# Designing a minibinder against a YdhG-like protein

The target is a YdhG-like domain-containing protein from a Tissierellia bacterium, and the sequence used may be just one domain of it.

Target sequence: MKSNVDNYLEQNPRWKEIIIALRELLKPLDLAETISGGDISYTYQGRDVATIESLSRHVSLVFSKGVLLEDTDSVLEEPENGSIINRQLSFTTTEAVADRAEVIADFFDQAIELEKDGVKSVTEPDD

The site runs from Ser64 to Thr72 and takes in Ile84, Ile85, Arg87, Leu114 and the loop from Gly118 to Pro125. It is mostly loop, with a hydrophobic patch around the helical Val67 and Leu68 and an acidic edge at Glu70 and Asp71.

Starting minibinder: ESRKEKLEKRFKSAVKSYKFLKKSGDPYFDQWLSVLKKRIKKHAKELAKLGDDKYIKEYKKLN

Predicted complex (target, then binder):
């Protein structure tokens, strides 16, 4: 029986190898993996931490509390949709995933620590 | 990269996020501003232990 993530990979074959590489980095983390809103969602005890999004030109790894992450190497991108709080990394190759493995792990350590500290989600102000 | 240099980058990153969210003026971010301010203070104290007090002064200006 196919998992929901297996079905997702079948629907996104262009980025499959990048998504698999990301999932392998995240596998040892204390996060649940689900499909939510048509994307792969990672949660800590039911709270959103990050998503993997398949886009036309790249795969995005989006951190839901991204503005709170300490981005000492200035590698996080602000999203085009104007989100105040989300930050992302974009990938077009598996080599980029491998090259950034330590930075990705560090961002997830920080994001999980935010959840352990009880930092609550916010709703961005409506325009 | 030295421990001090890493702390300086962390301090600067937290200040950038604090100022960015503060500009929105939206009270929805009050808890997050508090989280960031505490983190900035922690980094400033660690930098002072390493002999550089200017970050404590910078932290106090955030109010």
């Amino acid at each position: 029986m196919k998992s929901n993530v297996d079905n997702y990979l079948e629907q996104n074959p262009r980025w499959k190898e990048i998504i698999i590489a990301l999932r392998e980095l995240l596998k040892p983390l204390d996060l649940a993996e689900t499909i939510s809103g048509g994307d792969i969602s990672y949660t800590y005890q039911g709270r959103d931490v990050a998503t993997i999004e398949s886009l036309s030109r790249h795969v995005s790894l989006v951190f839901s509390k991204g503005v709170l992450l300490e981005d000492t190497d200035s590698v996080l991108e602000e999203p085009e949709n104007g989100s105040i709080i989300n930050r992302q990394l974009s990938f077009t190759t598996t080599e980029a995933v491998a090259d950034r493995a330590e930075v990705i792990a560090d961002f997830f350590d920080q994001a999980i620590e935010l959840e352990k500290d009880g930092v609550k989600s916010v709703t961005e102000p409506d325009d | 990269e030295s421990r001090k240099e890493k702390l300086e980058k962390r301090f600067k990153s937290a200040v950038k996020s604090y100022k960015f969210l503060k500009k929105s003026g939206d009270p929805y971010f009050d808890q997050w501003l508090s989280v960031l301010k505490k983190r900035i203070k922690k980094h400033a104290k660690e930098l002072a232990k390493l002999g550089d007090d200017k970050y404590i002064k910078e932290y106090k200006k955030l109010n």

The binder meets this site mainly through helices 1 and 2. It has 63 residues, and every residue named here with a higher number belongs to the target. Each candidate is made from the incumbent, the best design so far, and compared with it. All structures and binding effects come from computational prediction, not from laboratory measurement.

## S13T/L21M/H43M

Our model suggests that S13T/L21M/H43M greatly hinders recognition of the target. In the starting binder, Ser13 of helix 1 lies against the target's Glu70 and hydrogen-bonds to the Asp71 backbone. Leu21, on the same helix, rests on Val67, while His43 of helix 2 hydrogen-bonds to Glu70. Methionine cannot replace that histidine bond, but the candidate has no reliable pose and no single mutation can be blamed.

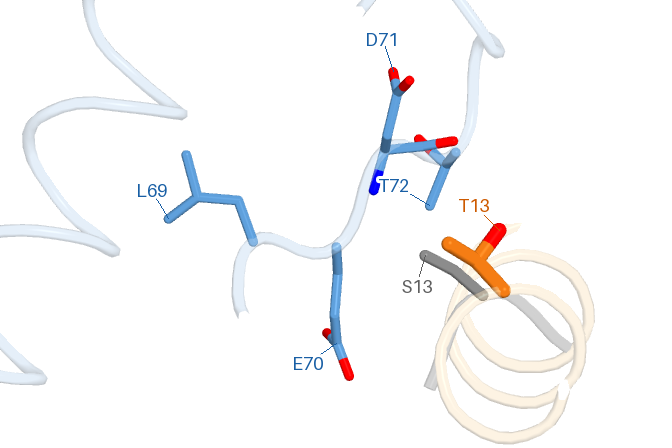
S13T laid onto the earlier pose near Glu70 and Asp71, with the old side chain gray, the new one orange and target residues blue. Each close-up shows one of several predicted models, with close polar atoms joined by dashes; the text follows the consensus of the predictions, so the two can differ.

## L21D/D26N/R39G

Binding-wise, the L21D/D26N/R39G variant is predicted to be severely impaired. Aspartate puts a charge where Leu21 meets the hydrophobic Val67, and asparagine neutralizes the binder's loop residue Asp26, which lies on Pro125. Glycine can destabilize helix 2, and it removes the Arg39 side chain that bonds to the Leu68 backbone and forms a salt bridge with Glu70. The model cannot place this variant with confidence, so these explanations remain untested.

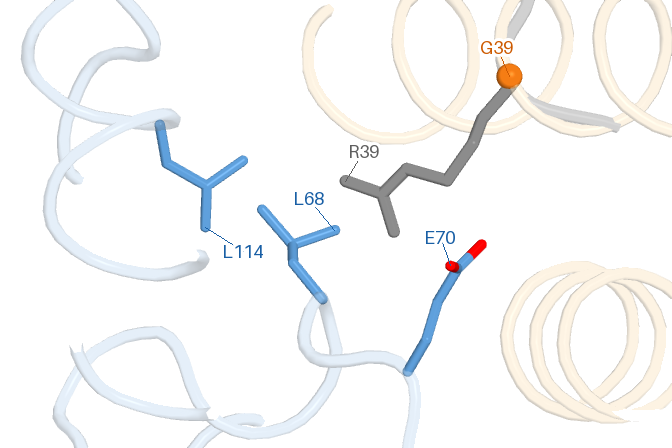
R39G laid onto the earlier pose, with the target's Leu68, Glu70 and Leu114.

## K6I

The K6I variant is expected to associate about as readily as the incumbent. Neither lysine nor isoleucine at this helix 1 position keeps steady contact with the target, which probably explains why trading a charge for a hydrophobic group matters so little. The mutation is not kept.

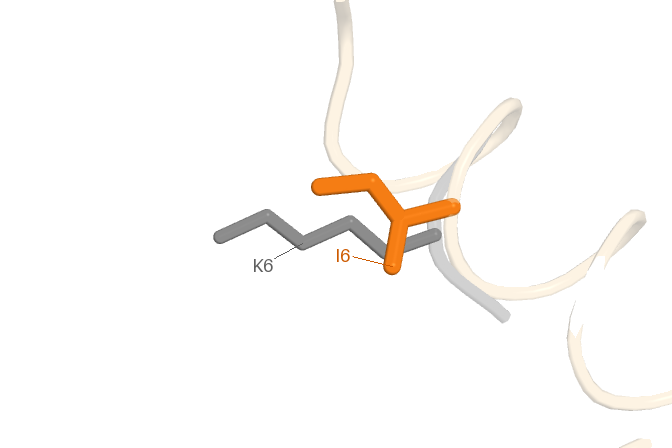
K6I, with no target residue close enough to be drawn.

## S13E/L21E/V35T

The model suggests that S13E/L21E/V35T strongly hinders recognition. One glutamate replaces Ser13 beside the target's acidic edge, and another replaces Leu21 against Val67. Threonine adds polarity to helix 2 where Val35 only grazes Val119. No dependable pose emerges. Every candidate so far that fails to dock changes Leu21, which casts suspicion on that position without isolating it.

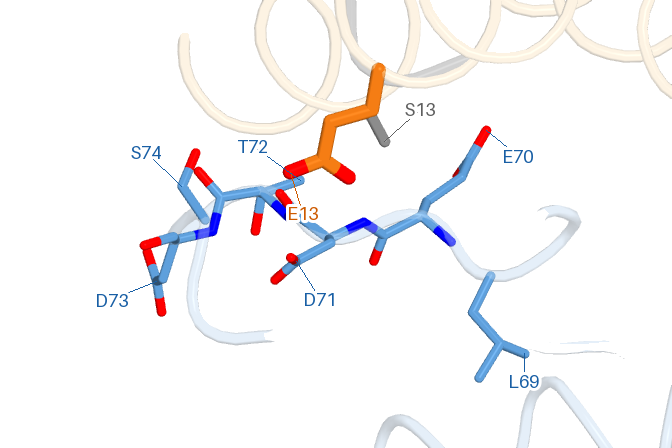
S13E laid onto the earlier pose, with the target stretch from Leu69 to Ser74.

## F20L

In predicted binding, the F20L variant is improved. Phe20 of helix 1 sits against the target's Val67 and Ile84, whereas the smaller leucine only brushes those residues and Arg87. Ser13 also stops packing against Glu70. The contacts do not explain the gain, though the ring may be too bulky for this spot. F20L is carried forward in the new incumbent.

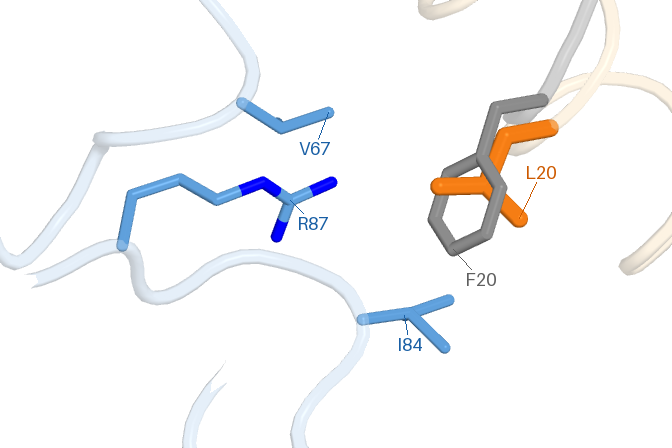
F20L beside the target's Val67, Ile84 and Arg87.

## K9R

The K9R variant is computed to associate less readily than the incumbent. Lys9 of helix 1 leans on the target's Thr72. Arginine keeps that contact, adding a hydrogen bond to the Thr72 backbone and a salt bridge with Asp73. These look favorable and leave the decline unexplained, a reminder that extra polar contacts need not make a better design.

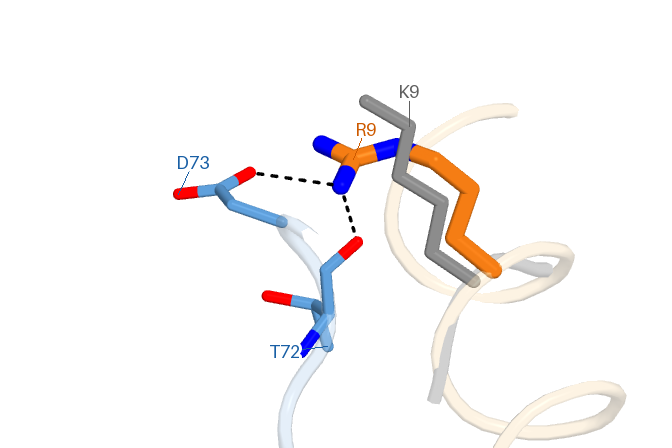
K9R with the target's Thr72 and Asp73.

## R10V

Our model suggests that R10V hinders recognition. Valine at this helix 1 position still touches Glu70 and Thr72, as Arg10 does, but the rest of the helix adjusts. The binder's Lys9 leaves Thr72 and Ser17 stops packing on Val67, while Leu20 and Leu21 settle against Ile84. A long, positive side chain may suit this acidic edge better, even though the incumbent shows no salt bridge here.

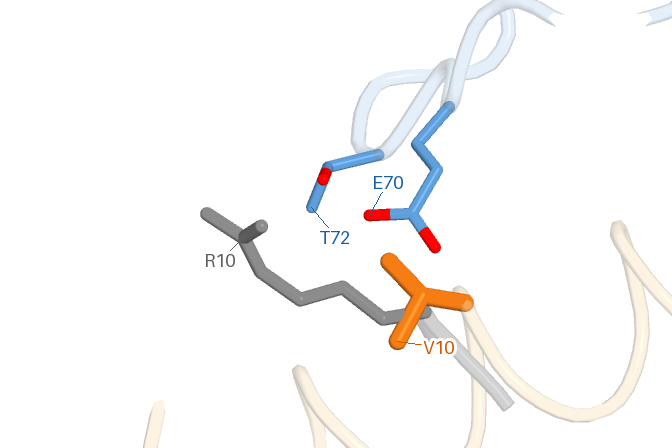
R10V with the target's Glu70 and Thr72.

## Q31F

For binding, the Q31F variant is predicted to be impaired. Gln31 of helix 2 hydrogen-bonds to the backbone of the target's Gly118 and Lys120 and lies against Val119. Phenylalanine preserves only the Val119 contact, and Arg10 loses touch with Thr72. Backbone exposed in a loop offers polar groups that an amide can pair with and a phenyl ring cannot, which is the likely cost.

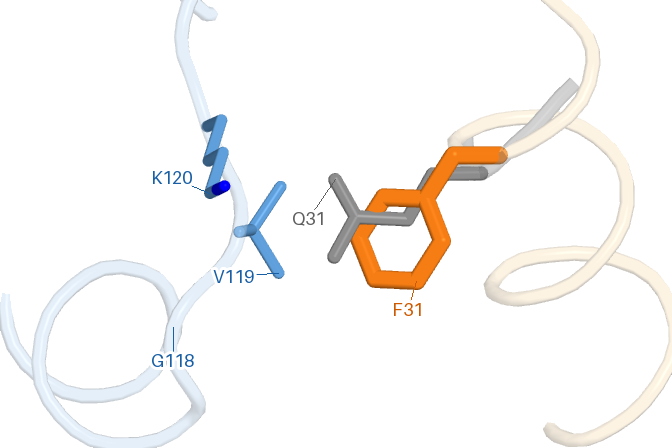
Q31F with the target's Gly118, Val119 and Lys120.

## L36N

The L36N variant is expected to associate far less readily than the incumbent. Leu36 of helix 2 packs against the target's Leu68, which the polar asparagine hardly reaches. Arg10 and Arg39 also stop packing on Glu70, although His43 starts to. The leucine-to-leucine contact appears to be an important part of the hydrophobic center.

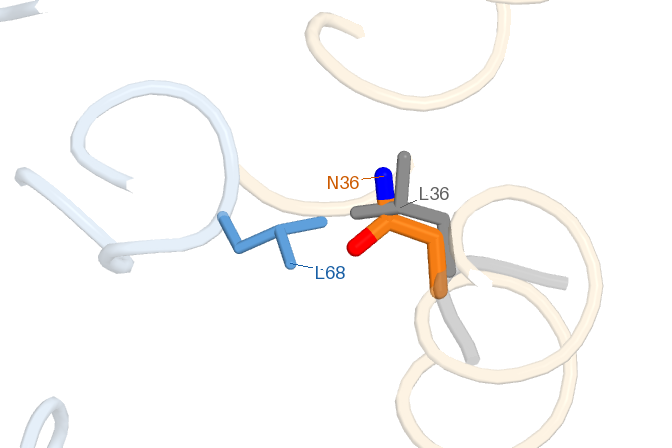
L36N beside the target's Leu68.

## Q31Y

According to the model, Q31Y hinders recognition. Like phenylalanine, tyrosine rests on Val119 without making glutamine's bonds to the Gly118 and Lys120 backbone. Its hydroxyl offers no substitute, and new packing between the binder's His43 and Glu70 does not compensate. Both aromatic replacements point to the value of the amide.

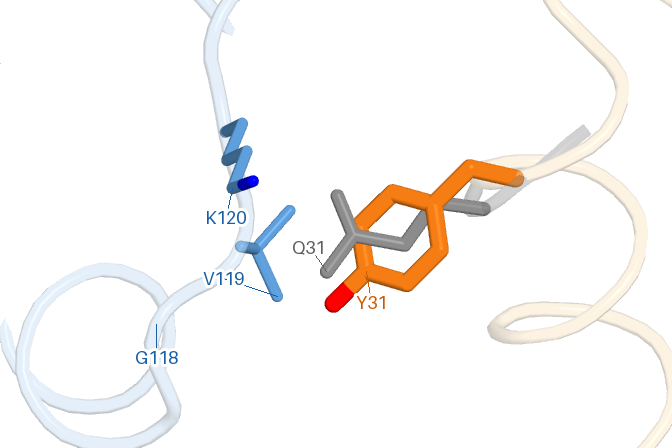
Q31Y with the target's Gly118, Val119 and Lys120.

## R10Y

Binding-wise, the R10Y variant is modelled as impaired. Tyrosine lies against Glu70 and Thr72 just as arginine does, so the contacts alone show no cause. Since both a small and a large neutral replacement fall short, the missing positive charge near Glu70 is a plausible reason.

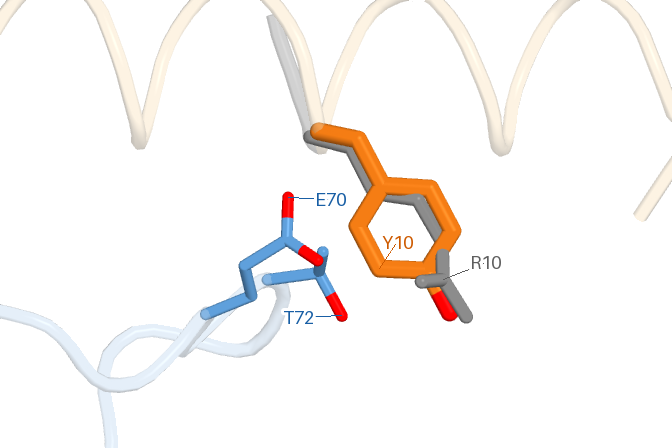
R10Y with the target's Glu70 and Thr72.

## K9H

The K9H variant is predicted to associate less readily than the incumbent. Histidine retains lysine's contact with the target's Thr72, and the reason for the drop is not evident. Charge alone cannot account for this position, because arginine keeps the charge and also does worse. Lysine's slim, flexible chain may simply fit best.

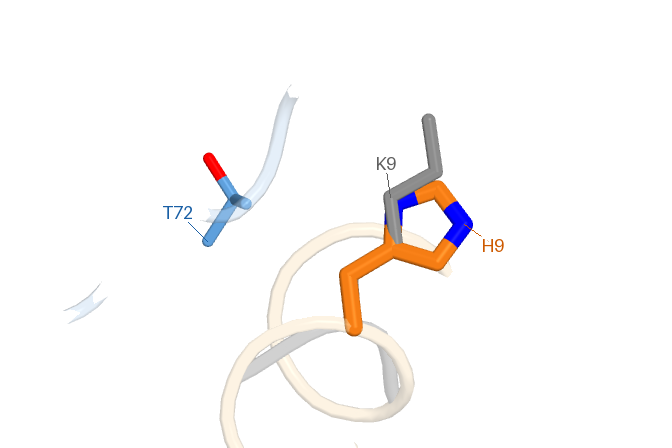
K9H beside the target's Thr72.

## W32H

Our model suggests that W32H greatly hinders recognition. Trp32 of helix 2 nestles among the target's Lys65, Val67, Leu68, Ile85, Val119 and Val122, and hydrogen-bonds to the Lys120 backbone. Histidine keeps only the Leu68 contact, and the binder shifts. Arg10 parts from Thr72, Phe29 from Val122 and Gln31 from Val119. The large indole seems to anchor the whole arrangement, a role the smaller, more polar ring cannot fill.

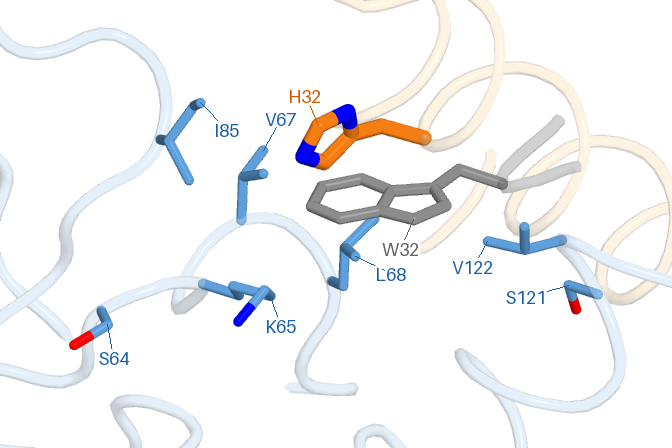
W32H among target residues including Lys65, Val67, Leu68, Ile85 and Val122.

## L36R

In predicted binding, the L36R variant is severely impaired. Arginine still packs on Leu68, and it adds a bond to that residue's backbone and a salt bridge with Glu70. Ser13, Gln31 and Val35 gain packing too. However, Ser17 loses its bond to the Val67 backbone, and Arg39 loses both its bond to Leu68 and its packing on Glu70. The new arginine may displace Arg39, and together with L36N the result suggests that position 36 needs a nonpolar side chain.

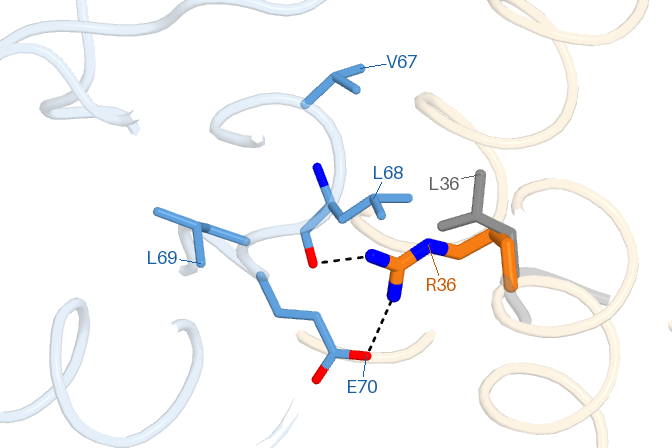
L36R with the target's Val67, Leu68, Leu69 and Glu70.

## R39K

The R39K variant is expected to associate about as readily as the incumbent. Arg39 bonds to the Leu68 backbone and lies against Glu70, while lysine only skims Leu68, Glu70 and Leu114. Meanwhile Ser13 and His43 pack on Glu70, and Val35 on Val119. These gains, or the retained charge, may offset the lost bond. Arginine stays.

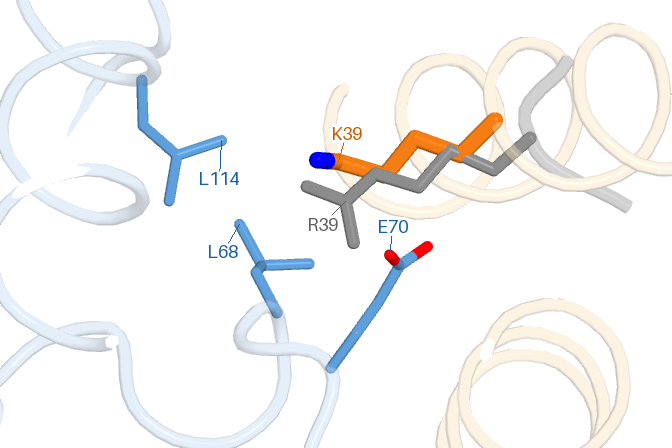
R39K with the target's Leu68, Glu70 and Leu114.

## S13D

The model suggests that S13D has little effect on recognition. Aspartate preserves serine's hydrogen bond to the Asp71 backbone and adds packing against that residue, but it brings a negative charge close to Glu70. Ser17 also stops packing on Val67, and Arg39 on Glu70. Gains and losses may roughly cancel, and the incumbent is unchanged.

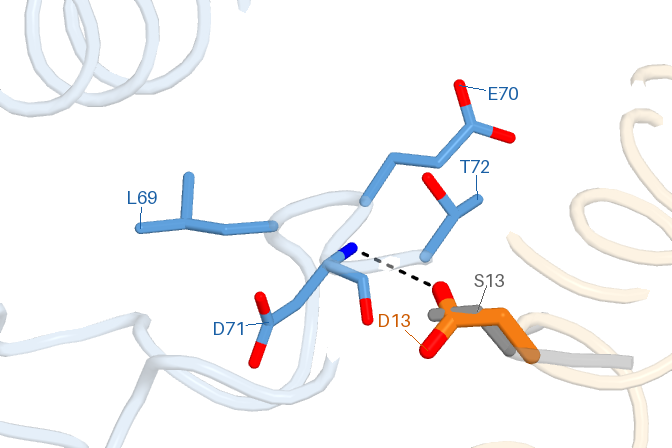
S13D beside the target's Leu69, Glu70, Asp71 and Thr72.

## R3E/S13H/Y28D

Binding-wise, the R3E/S13H/Y28D variant is predicted to be improved. His13 keeps the bond to the Asp71 backbone and spreads across Glu70, Asp71 and Thr72. Position 3 of helix 1 makes no lasting target contact as either arginine or glutamate. On helix 2, Tyr28 rests on Val122 whereas aspartate scarcely meets it, and elsewhere Ser17 stops packing on Val67.

The broader histidine contact is an appealing explanation, but no variant separates it from the other mutations. All three join F20L in the new incumbent.

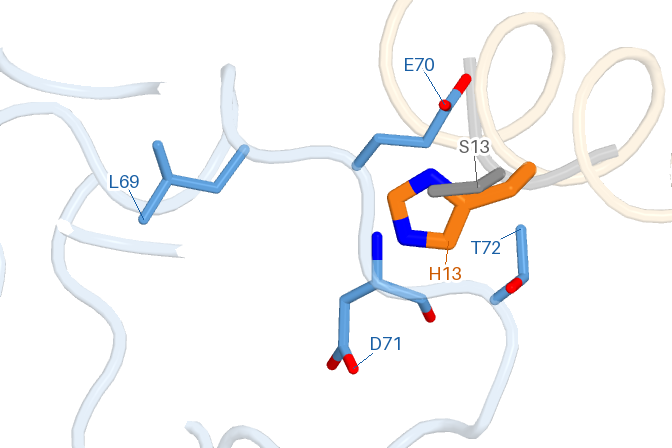
S13H beside the target's Leu69, Glu70, Asp71 and Thr72.

## F29A

The F29A variant is computed to associate far less readily than the incumbent. Phe29 of helix 2 covers the target's Ile84, Ile85 and Val122. Alanine retains just a glancing contact with Val122, and the binder's Leu21 comes away from Val67. Removing the ring probably leaves this hydrophobic surface poorly covered and loosens the packing nearby.

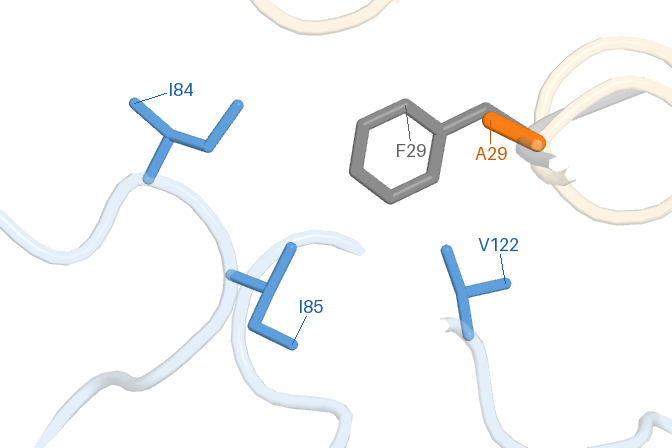
F29A with the target's Ile84, Ile85 and Val122.

## The resulting design

The best design overall carries R3E/S13H/F20L/Y28D. It is predicted to bind far better than the starting design, and its interface is modelled with confidence.

Final sequence: ESEKEKLEKRFKHAVKSYKLLKKSGDPDFDQWLSVLKKRIKKHAKELAKLGDDKYIKEYKKLN

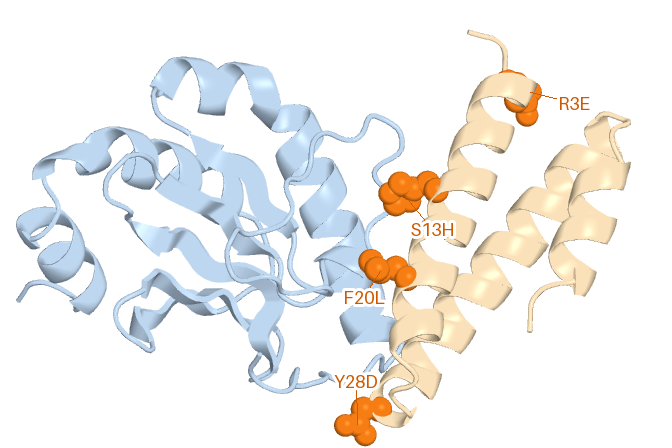
The final complex, with the target pale blue, the binder pale orange and side chains that differ from the start shown as orange spheres.

## What this target wants from a binder

The predictions favor a hydrophobic center on helix 2: Trp32 reaching across the site, Phe29 over Ile84, Ile85 and Val122, and Leu36 against Leu68. On helix 1, leucine is preferred to phenylalanine at position 20. Leu21 on Val67 looks worth keeping, although it is never mutated alone.

Around that center, they favor polar side chains that pair with the target's backbone, most clearly Gln31 with Gly118 and Lys120. Ser17 bonds similarly to Val67, and position 13 to Asp71, where serine and aspartate perform alike and histidine appears in the best design. Near Glu70 and Thr72, Lys9 and Arg10 outperform the replacements tried, His43 supplies a hydrogen bond, and position 39 accepts arginine or lysine.

The predictions argue against shrinking Phe29 or Trp32, putting a polar or charged residue at position 36, and replacing Gln31 with an aromatic ring. They also caution against adding salt bridges for their own sake, since those made by K9R and L36R both accompany weaker predicted binding.